Editing a nanobody against a Streptomyces PucR family regulator

The target is a PucR family transcriptional regulator from an unclassified Streptomyces, possibly a single domain of it: MRAVEQLGTLAELLAGVPPEVRGVFGARTLGALGDGMLRETLEVFLANNCSWARTAEALHLHVNTVHYRIERVQVLTGRDLSRLDHKLDLYAALRCL

The starting binder is a nanobody, numbered sequentially like the target: EVQLVESGGGQVETGGSLRLSCQASGSILRLRLMAWFRQRPGKEREFVATIRMRNNTITYGSSVKGRFTISRDNAKSTVYLQMNSLKPEDTAVYYCYAVKLVEASWGQGTQVTVSS

This is the structural model for those sequences.
Amino acid sequence: MRAVEQLGTLAELLAGVPPEVRGVFGARTLGALGDGMLRETLEVFLANNCSWARTAEALHLHVNTVHYRIERVQVLTGRDLSRLDHKLDLYAALRCL
Amino acid sequence: EVQLVESGGGQVETGGSLRLSCQASGSILRLRLMAWFRQRPGKEREFVATIRMRNNTITYGSSVKGRFTISRDNAKSTVYLQMNSLKPEDTAVYYCYAVKLVEASWGQGTQVTVSS
């Protein structure tokens, strides 16, 4: 069992949250965003520190396609990926699934 | 985080074949995608191939399409790159790459050398 004073990452903190609470937060925060190409693109975007170029490279897509998909993610989630707090909400929500 | 270990690199003559392996520390079914990149001498790292784990969608870079094949073995937590009809310009360090959720991971690379 991991002691509270040894929780050093967001992933570790979220693991201590009851599964029911994580499920509600994840579903509410992701909104209408399903598990398809838009979610794939969001995951890769966040994994590459929100770099447009590295995301396009990893998915082997044109950067304009990545921009379009992220714009659609913002519409479907109501989150603005230029804001740090919104990036964190989406990052945490994906870890709660 | 996902740990990635490449193997299968080496030296081969023009026209030859090699198979690279990349073993992941956990189930590859939990990954969003795995990919191969390479860095040729004096060049920037470039895309080679990717496989998306959920729907098995495969994409190749134009310089390797038709000659290289990416595949996977879920039971061994391994992705392969079969490289056929090798050319001197395929000489590079080949890197395995994976995305799990919102984390990206890179292997340490394996050298492929194609002699004339």

All structures and binding changes described here are computed predictions, and none has been confirmed by measurement.

Design 1 makes the edit L33Y in the binder's CDR1, where leucine only grazes target V44, A58 and L59. Predicted binding is greatly reduced. The variant has no reliable pose, so its contacts are unknown, but the aromatic ring may be too large for the space.

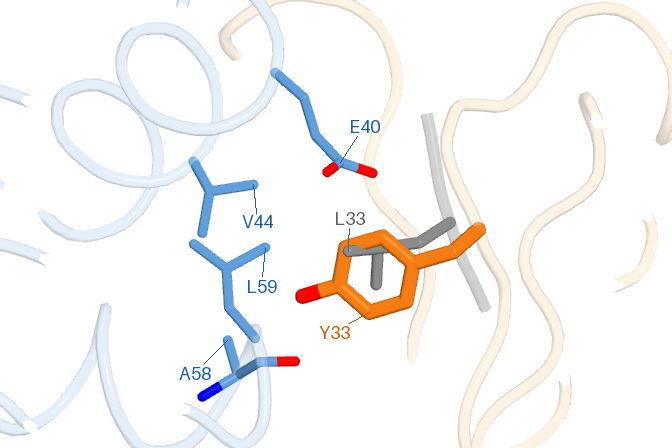
Binder edit L33Y near target V44, A58 and L59, with the old side chain gray, the new one orange and target residues blue. The close-ups each come from a single predicted structure, whose polar contacts are dashed; the discussion ignores those that don't recur across predictions.

Design 2 tests Y97P in CDR3. The tyrosine hydrogen-bonds to target N48 and rests against A58. This edit is expected to hurt badly, and the complex cannot be placed with confidence. Proline lacks both the hydroxyl and the aromatic ring, and it may also distort the base of the loop.

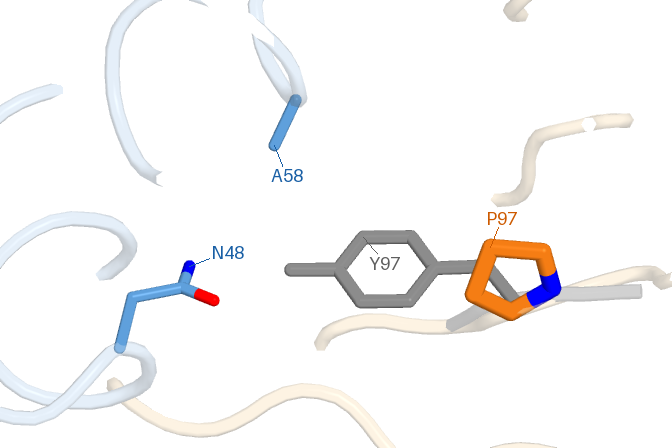
Y97P laid onto the parent pose, beside target N48 and A58.

Design 3 combines R32V/T59M. In CDR1, R32 forms salt bridges with target D35 and E43 and leans on E40, but lies near the positive R39. In CDR2, T59 touches target H60. Predicted affinity is higher, and this becomes the parent sequence. V32 packs against E40 and E43, M59 keeps the H60 contact, binder R54 picks up a salt bridge to E43, and binder V99 reaches A47. Binder R52 also comes near the like charge of target R69. Less repulsion from R39 may contribute to the gain, though the two edits cannot be separated.

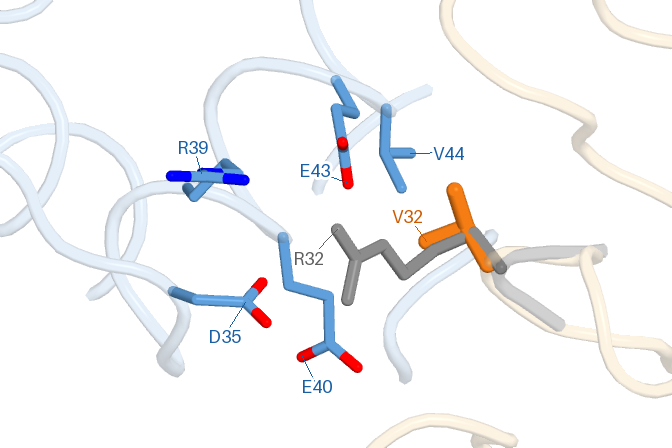
R32V among target D35, R39, E40 and E43.

Design 4 introduces V32H/Y97Q/L101R. V32 sits against target E40 and E43, Y97 engages N48 and A58, and L101 in CDR3 brushes E43, L94 and R95. The set is computed to be strongly unfavorable, with no dependable pose. Losing the tyrosine and adding a positive charge near target R95 are both plausible causes.

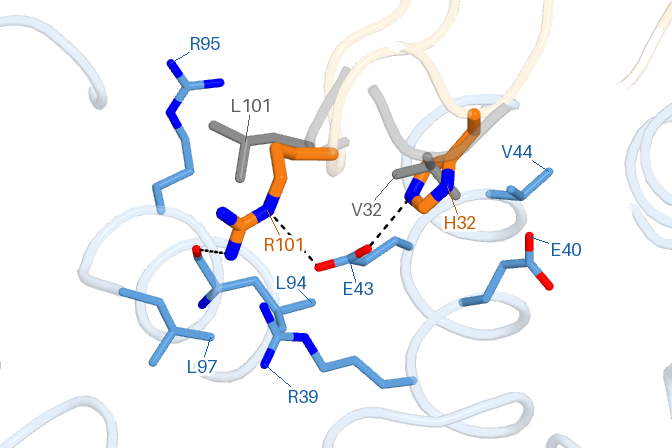
V32H and L101R near target E40, E43, L94 and R95.

Design 5 uses L33G to remove the side chain that lightly touches target V44, A58 and L59. Predicted affinity is much lower, and the binding mode is uncertain. Such light contacts hardly explain this. Since both tyrosine and glycine fare poorly, leucine may provide a fit that supports the binder's own loops.

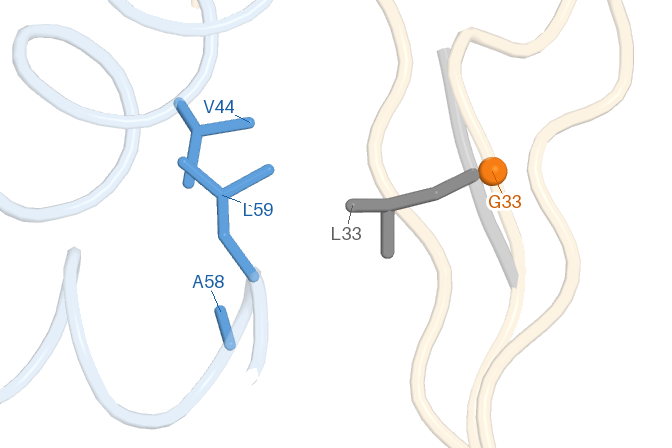
L33G laid onto the parent pose, near target V44, A58 and L59.

Design 6 changes CDR2 with R52H/M59N. R52 packs against target E40 and L59, forms a salt bridge with E40 and hydrogen-bonds to the L59 backbone, while lying near R69. M59 rests on H60. Predicted binding is essentially unchanged, so the parent sequence stays. H52 hydrogen-bonds to E40 and N59 still touches H60, while binder R54 loses D35. Relief from R69 may offset the lost salt bridges.

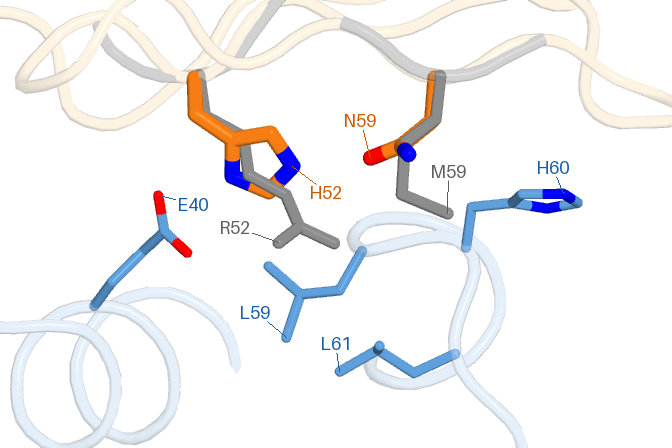
R52H and M59N beside target E40, L59 and H60.

Design 7 carries V32R/L101I/A104I. V32 contacts target E40 and E43, L101 skims E43, L94 and R95, and A104 in CDR3 sits on A47. Predicted binding is sharply reduced. The restored R32 pairs with E43 but again approaches R39. I101 packs on L94, and I104 on A47 and N48, while binder R54 loses E43 and V99 loses A47. Repulsion or crowding could be responsible, and the new packing evidently does not compensate.

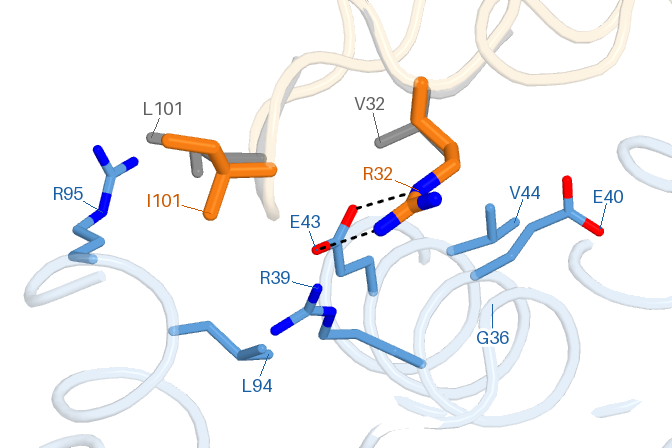
V32R and L101I near target R39, E43, L94 and R95.

Design 8 applies L33I/R54Y/Y97N. L33 lies loosely by target V44, A58 and L59, and Y97 meets N48 and A58. In CDR2, R54 lies along D35, G36 and E40, near R39, and forms salt bridges with D35 and E43. The combination is expected to hurt severely and yields no trustworthy pose. It removes both a charge partner for the acidic patch and the CDR3 tyrosine, and either loss could matter.

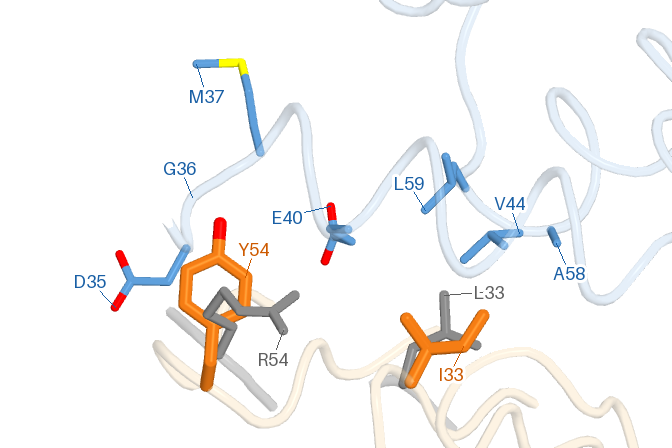
R54Y and L33I near target D35, E40, V44 and A58.

Design 9 makes T57S at a CDR2 position with no lasting target contact. The edit is computed to be about neutral and is not kept. Serine also stays clear of the target, so the missing methyl group probably matters little.

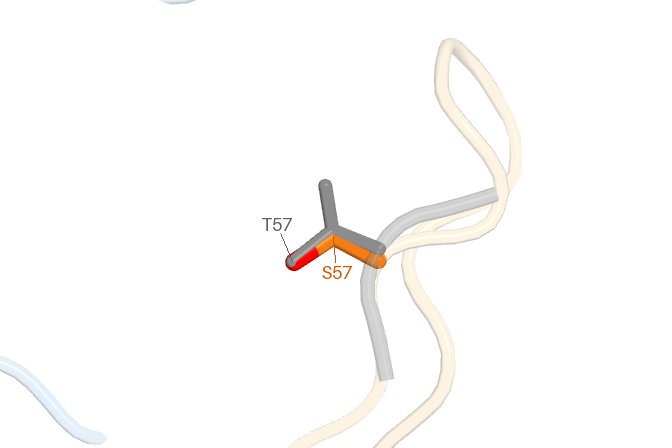
T57S, with no target residue close enough to draw.

Design 10 pairs Y97N/V99L in CDR3. Y97 contacts target N48 and A58, and V99 lies against A47. Predicted affinity is far lower, and no clear pose emerges. Asparagine can form hydrogen bonds but is probably too short to stand in for tyrosine, and leucine may crowd the target helix.

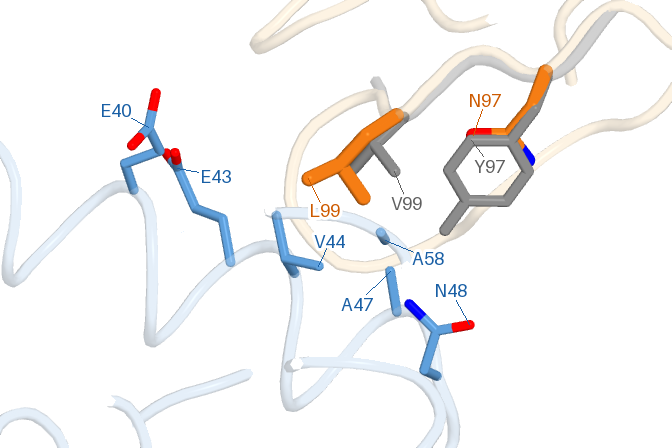
Y97N and V99L laid onto the parent pose, near target A47, N48 and A58.

Design 11 tries L33S/Y97V, replacing two binder residues that both border target A58, with Y97 also bonded to N48. The result is computed to be highly unfavorable, and the pose is unresolved. Two smaller side chains may leave this region underfilled, and valine cannot supply the hydrogen bond.

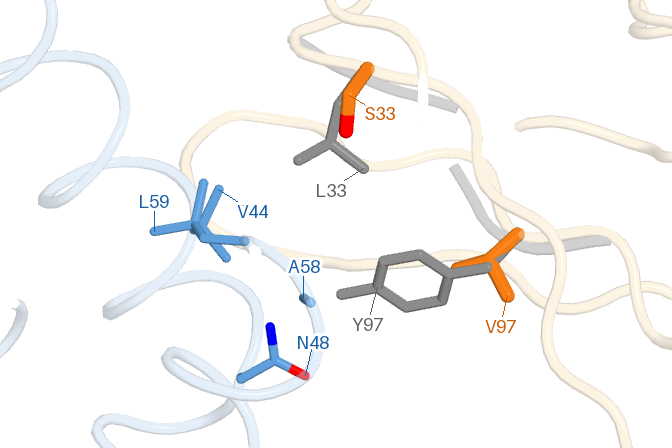
L33S and Y97V laid onto the parent pose, near target V44, N48 and A58.

Design 12 consists of R52K/V102L. R52 engages target E40 and L59, and V102 in CDR3 nestles among L46, Y91, L94 and R95. Predicted binding is reduced. K52 keeps the E40 salt bridge but loses L59, and L102 touches the same residues as valine, while binder V99 loses A47. The larger leucine may shift CDR3, although the lysine could equally be the cause.

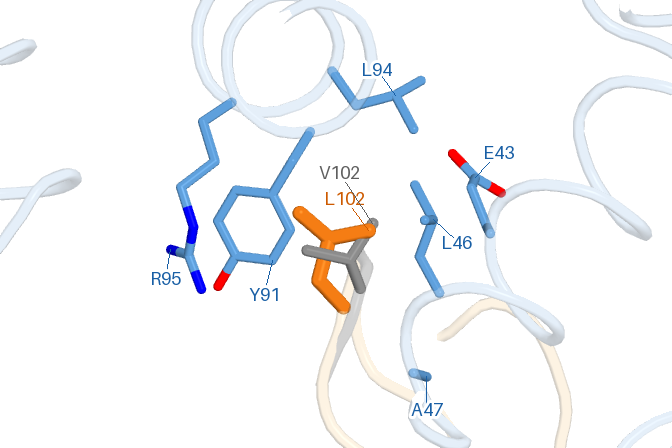
V102L among target L46, Y91, L94 and R95.

Design 13 is K100R, at a CDR3 residue that makes no consistent contact with the target. Predicted affinity is about the same, and the parent sequence stands. Arginine preserves the charge and finds no partner either, which likely explains the tolerance.

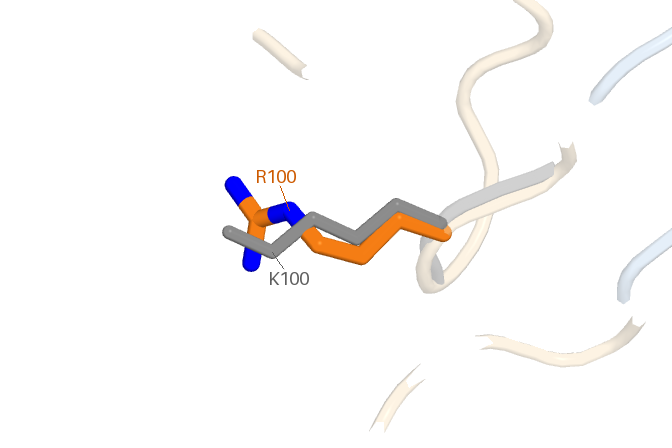
K100R, with no target residue within drawing range.

Design 14 joins L101I/A104W. L101 lightly contacts target E43, L94 and R95, while A104 faces A47. The pair is expected to hurt greatly, and the binder has no well-defined placement. Tryptophan may not fit where two alanines meet. However, this design shares L101I with design 7, so that edit is also suspect.

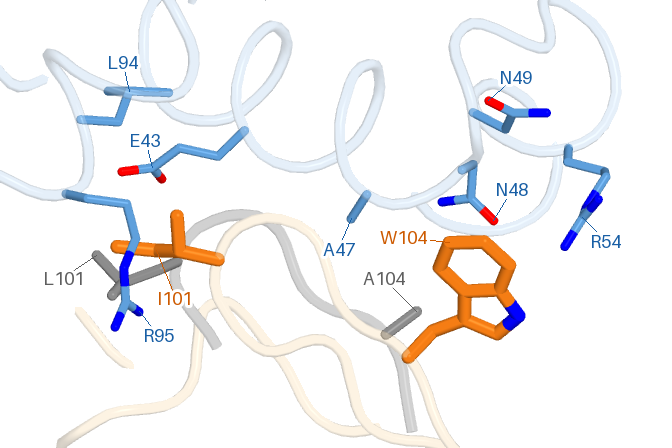
L101I and A104W near target A47, N48, L94 and R95.

Design 15 brings together R52K/R54K/E103L. The arginines form salt bridges with target E40, D35 and E43, and E103 in CDR3 just reaches A47 and R95. Predicted binding is heavily reduced, without a credible pose. The lysines retain charge but offer fewer hydrogen bonds, and leucine removes a negative charge near R95. The individual effects are unresolved.

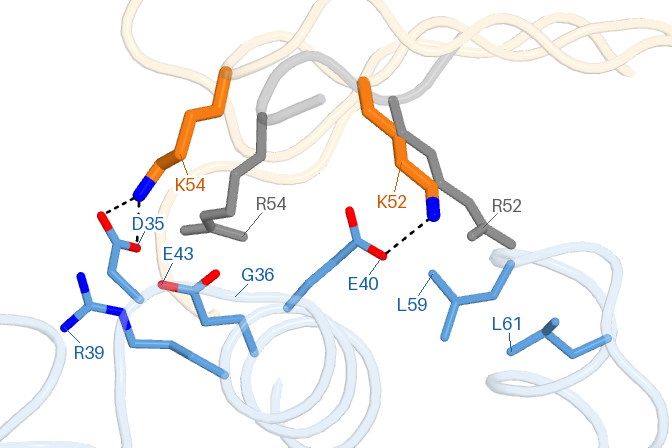
R52K and R54K near target D35, E40, E43 and L59.

Design 16 places L29S in CDR1, where leucine has no regular target contact. The edit is expected to help and joins the parent sequence. Serine makes no steady contact either, but binder R30 now hydrogen-bonds to the backbone of target L97, binder L101 packs on R95, and V102 reaches E43. The effect seems indirect, perhaps because a small polar residue lets CDR1 settle differently.

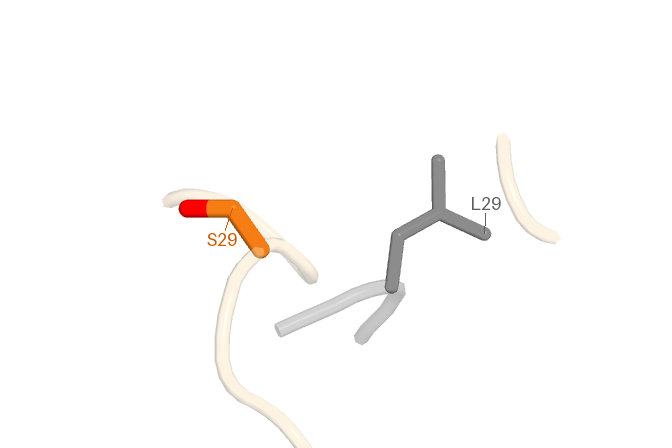
L29S with the earlier binder laid onto the new pose and no target residue close enough to draw.

Design 17 examines Y97L/A104V. Y97 contacts target N48 and A58, and A104 touches A47. Predicted affinity is much lower, and the pose is in doubt. Leucine offers hydrophobic bulk without a hydrogen bond, and the branched valine may crowd A47.

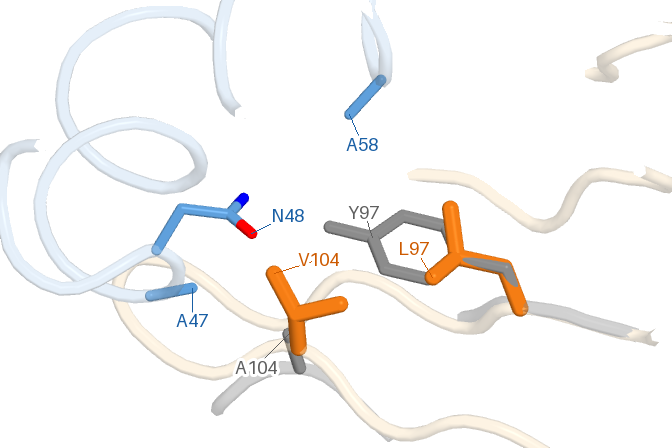
Y97L and A104V laid onto the parent pose, beside target A47, N48 and A58.

Design 18 edits CDR2 with T50N/R52M/R54K. T50 scarcely reaches target A58. R52 bonds to E40 and the L59 backbone near R69, and R54 pairs with D35 and E43 near R39. The set is computed to be favorable and becomes the parent sequence. N50 hydrogen-bonds to the A58 backbone, M52 packs against E40 and L59, and K54 engages both the charge and the backbone of D35. Binder R30 gains a salt bridge to E43 and a hydrogen bond to the L94 backbone, while the backbone of binder Y60 bonds to target H60. The gain may come from these new bonds and from less repulsion by R39 and R69, but no single edit can be credited.

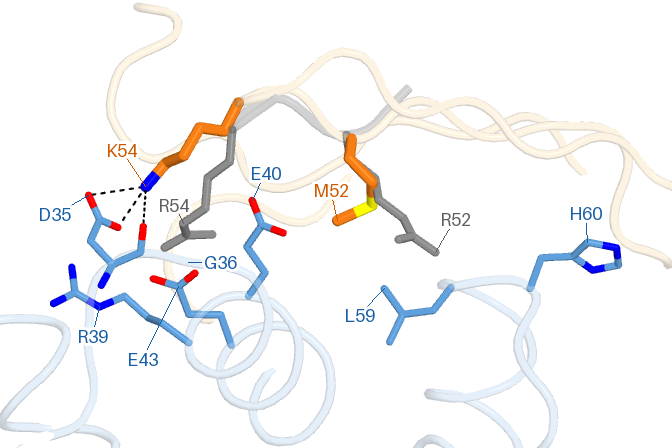
R52M and R54K beside target D35, R39, E40 and L59.

Design 19 substitutes M52P/Y97D/A104T. M52 rests on target E40 and L59, Y97 on N48 and A58, and A104 on A47. Predicted binding is drastically reduced, and no pose is convincing. Proline may bend CDR2, aspartate puts a charge where a ring packed, and threonine adds bulk beside A47.

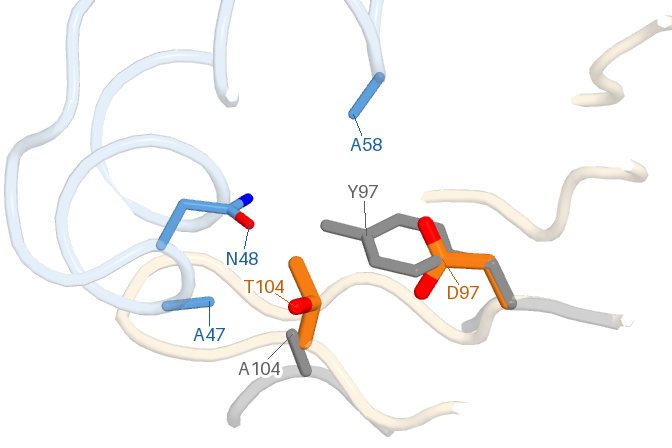
Y97D and A104T laid onto the parent pose, near target A47, N48 and A58.

Design 18 is the best overall, carrying L29S/R32V/T50N/R52M/R54K/T59M. Its interface is modelled with confidence, and its predicted binding is greatly improved over the start.

The final sequence is: EVQLVESGGGQVETGGSLRLSCQASGSISRLVLMAWFRQRPGKEREFVANIMMKNNTIMYGSSVKGRFTISRDNAKSTVYLQMNSLKPEDTAVYYCYAVKLVEASWGQGTQVTVSS

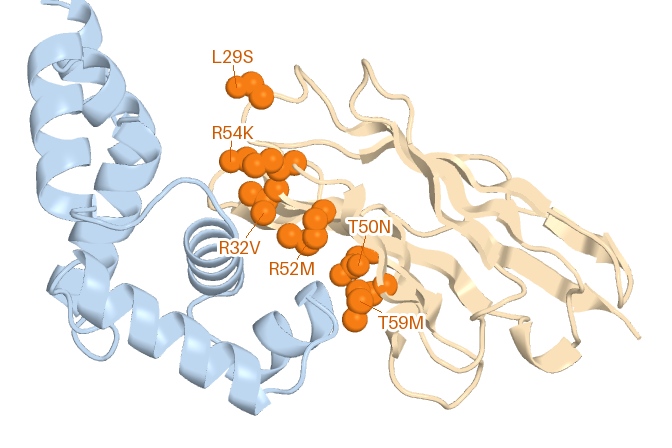
The final complex, with the target pale blue, the binder pale orange and side chains that differ from the start shown as orange spheres.

Against this target, the predictions favor selective use of positive charge. Acidic D35 and E43 are served by binder K54 and R30, while uncharged V32 and M52 pack against E40 without bringing like charges toward target R39 and R69. Around target A58 and H60, the favored design uses backbone hydrogen bonds from binder N50 and Y60 and packing from M59 and F47. Framework F37 and R45 meet target E57.

In CDR3, the predictions favor the starting residues. Binder Y97 supplies a ring for target A58 and a hydrogen bond for N48. Compact V99 and A104 fit against the helix bearing V44 and A47, V102 fills the hydrophobic patch at L46, Y91 and L94, and L101 and E103 meet R95. The clearest edits to avoid are replacements of Y97 or L33, which are computed to be strongly unfavorable in every design containing them. Added bulk at binder positions 99, 102 and 104 also looks risky, although it is tested only alongside other edits. Away from the contacts, conservative edits at 57 and 100 change little, while a small polar residue at 29 is expected to help.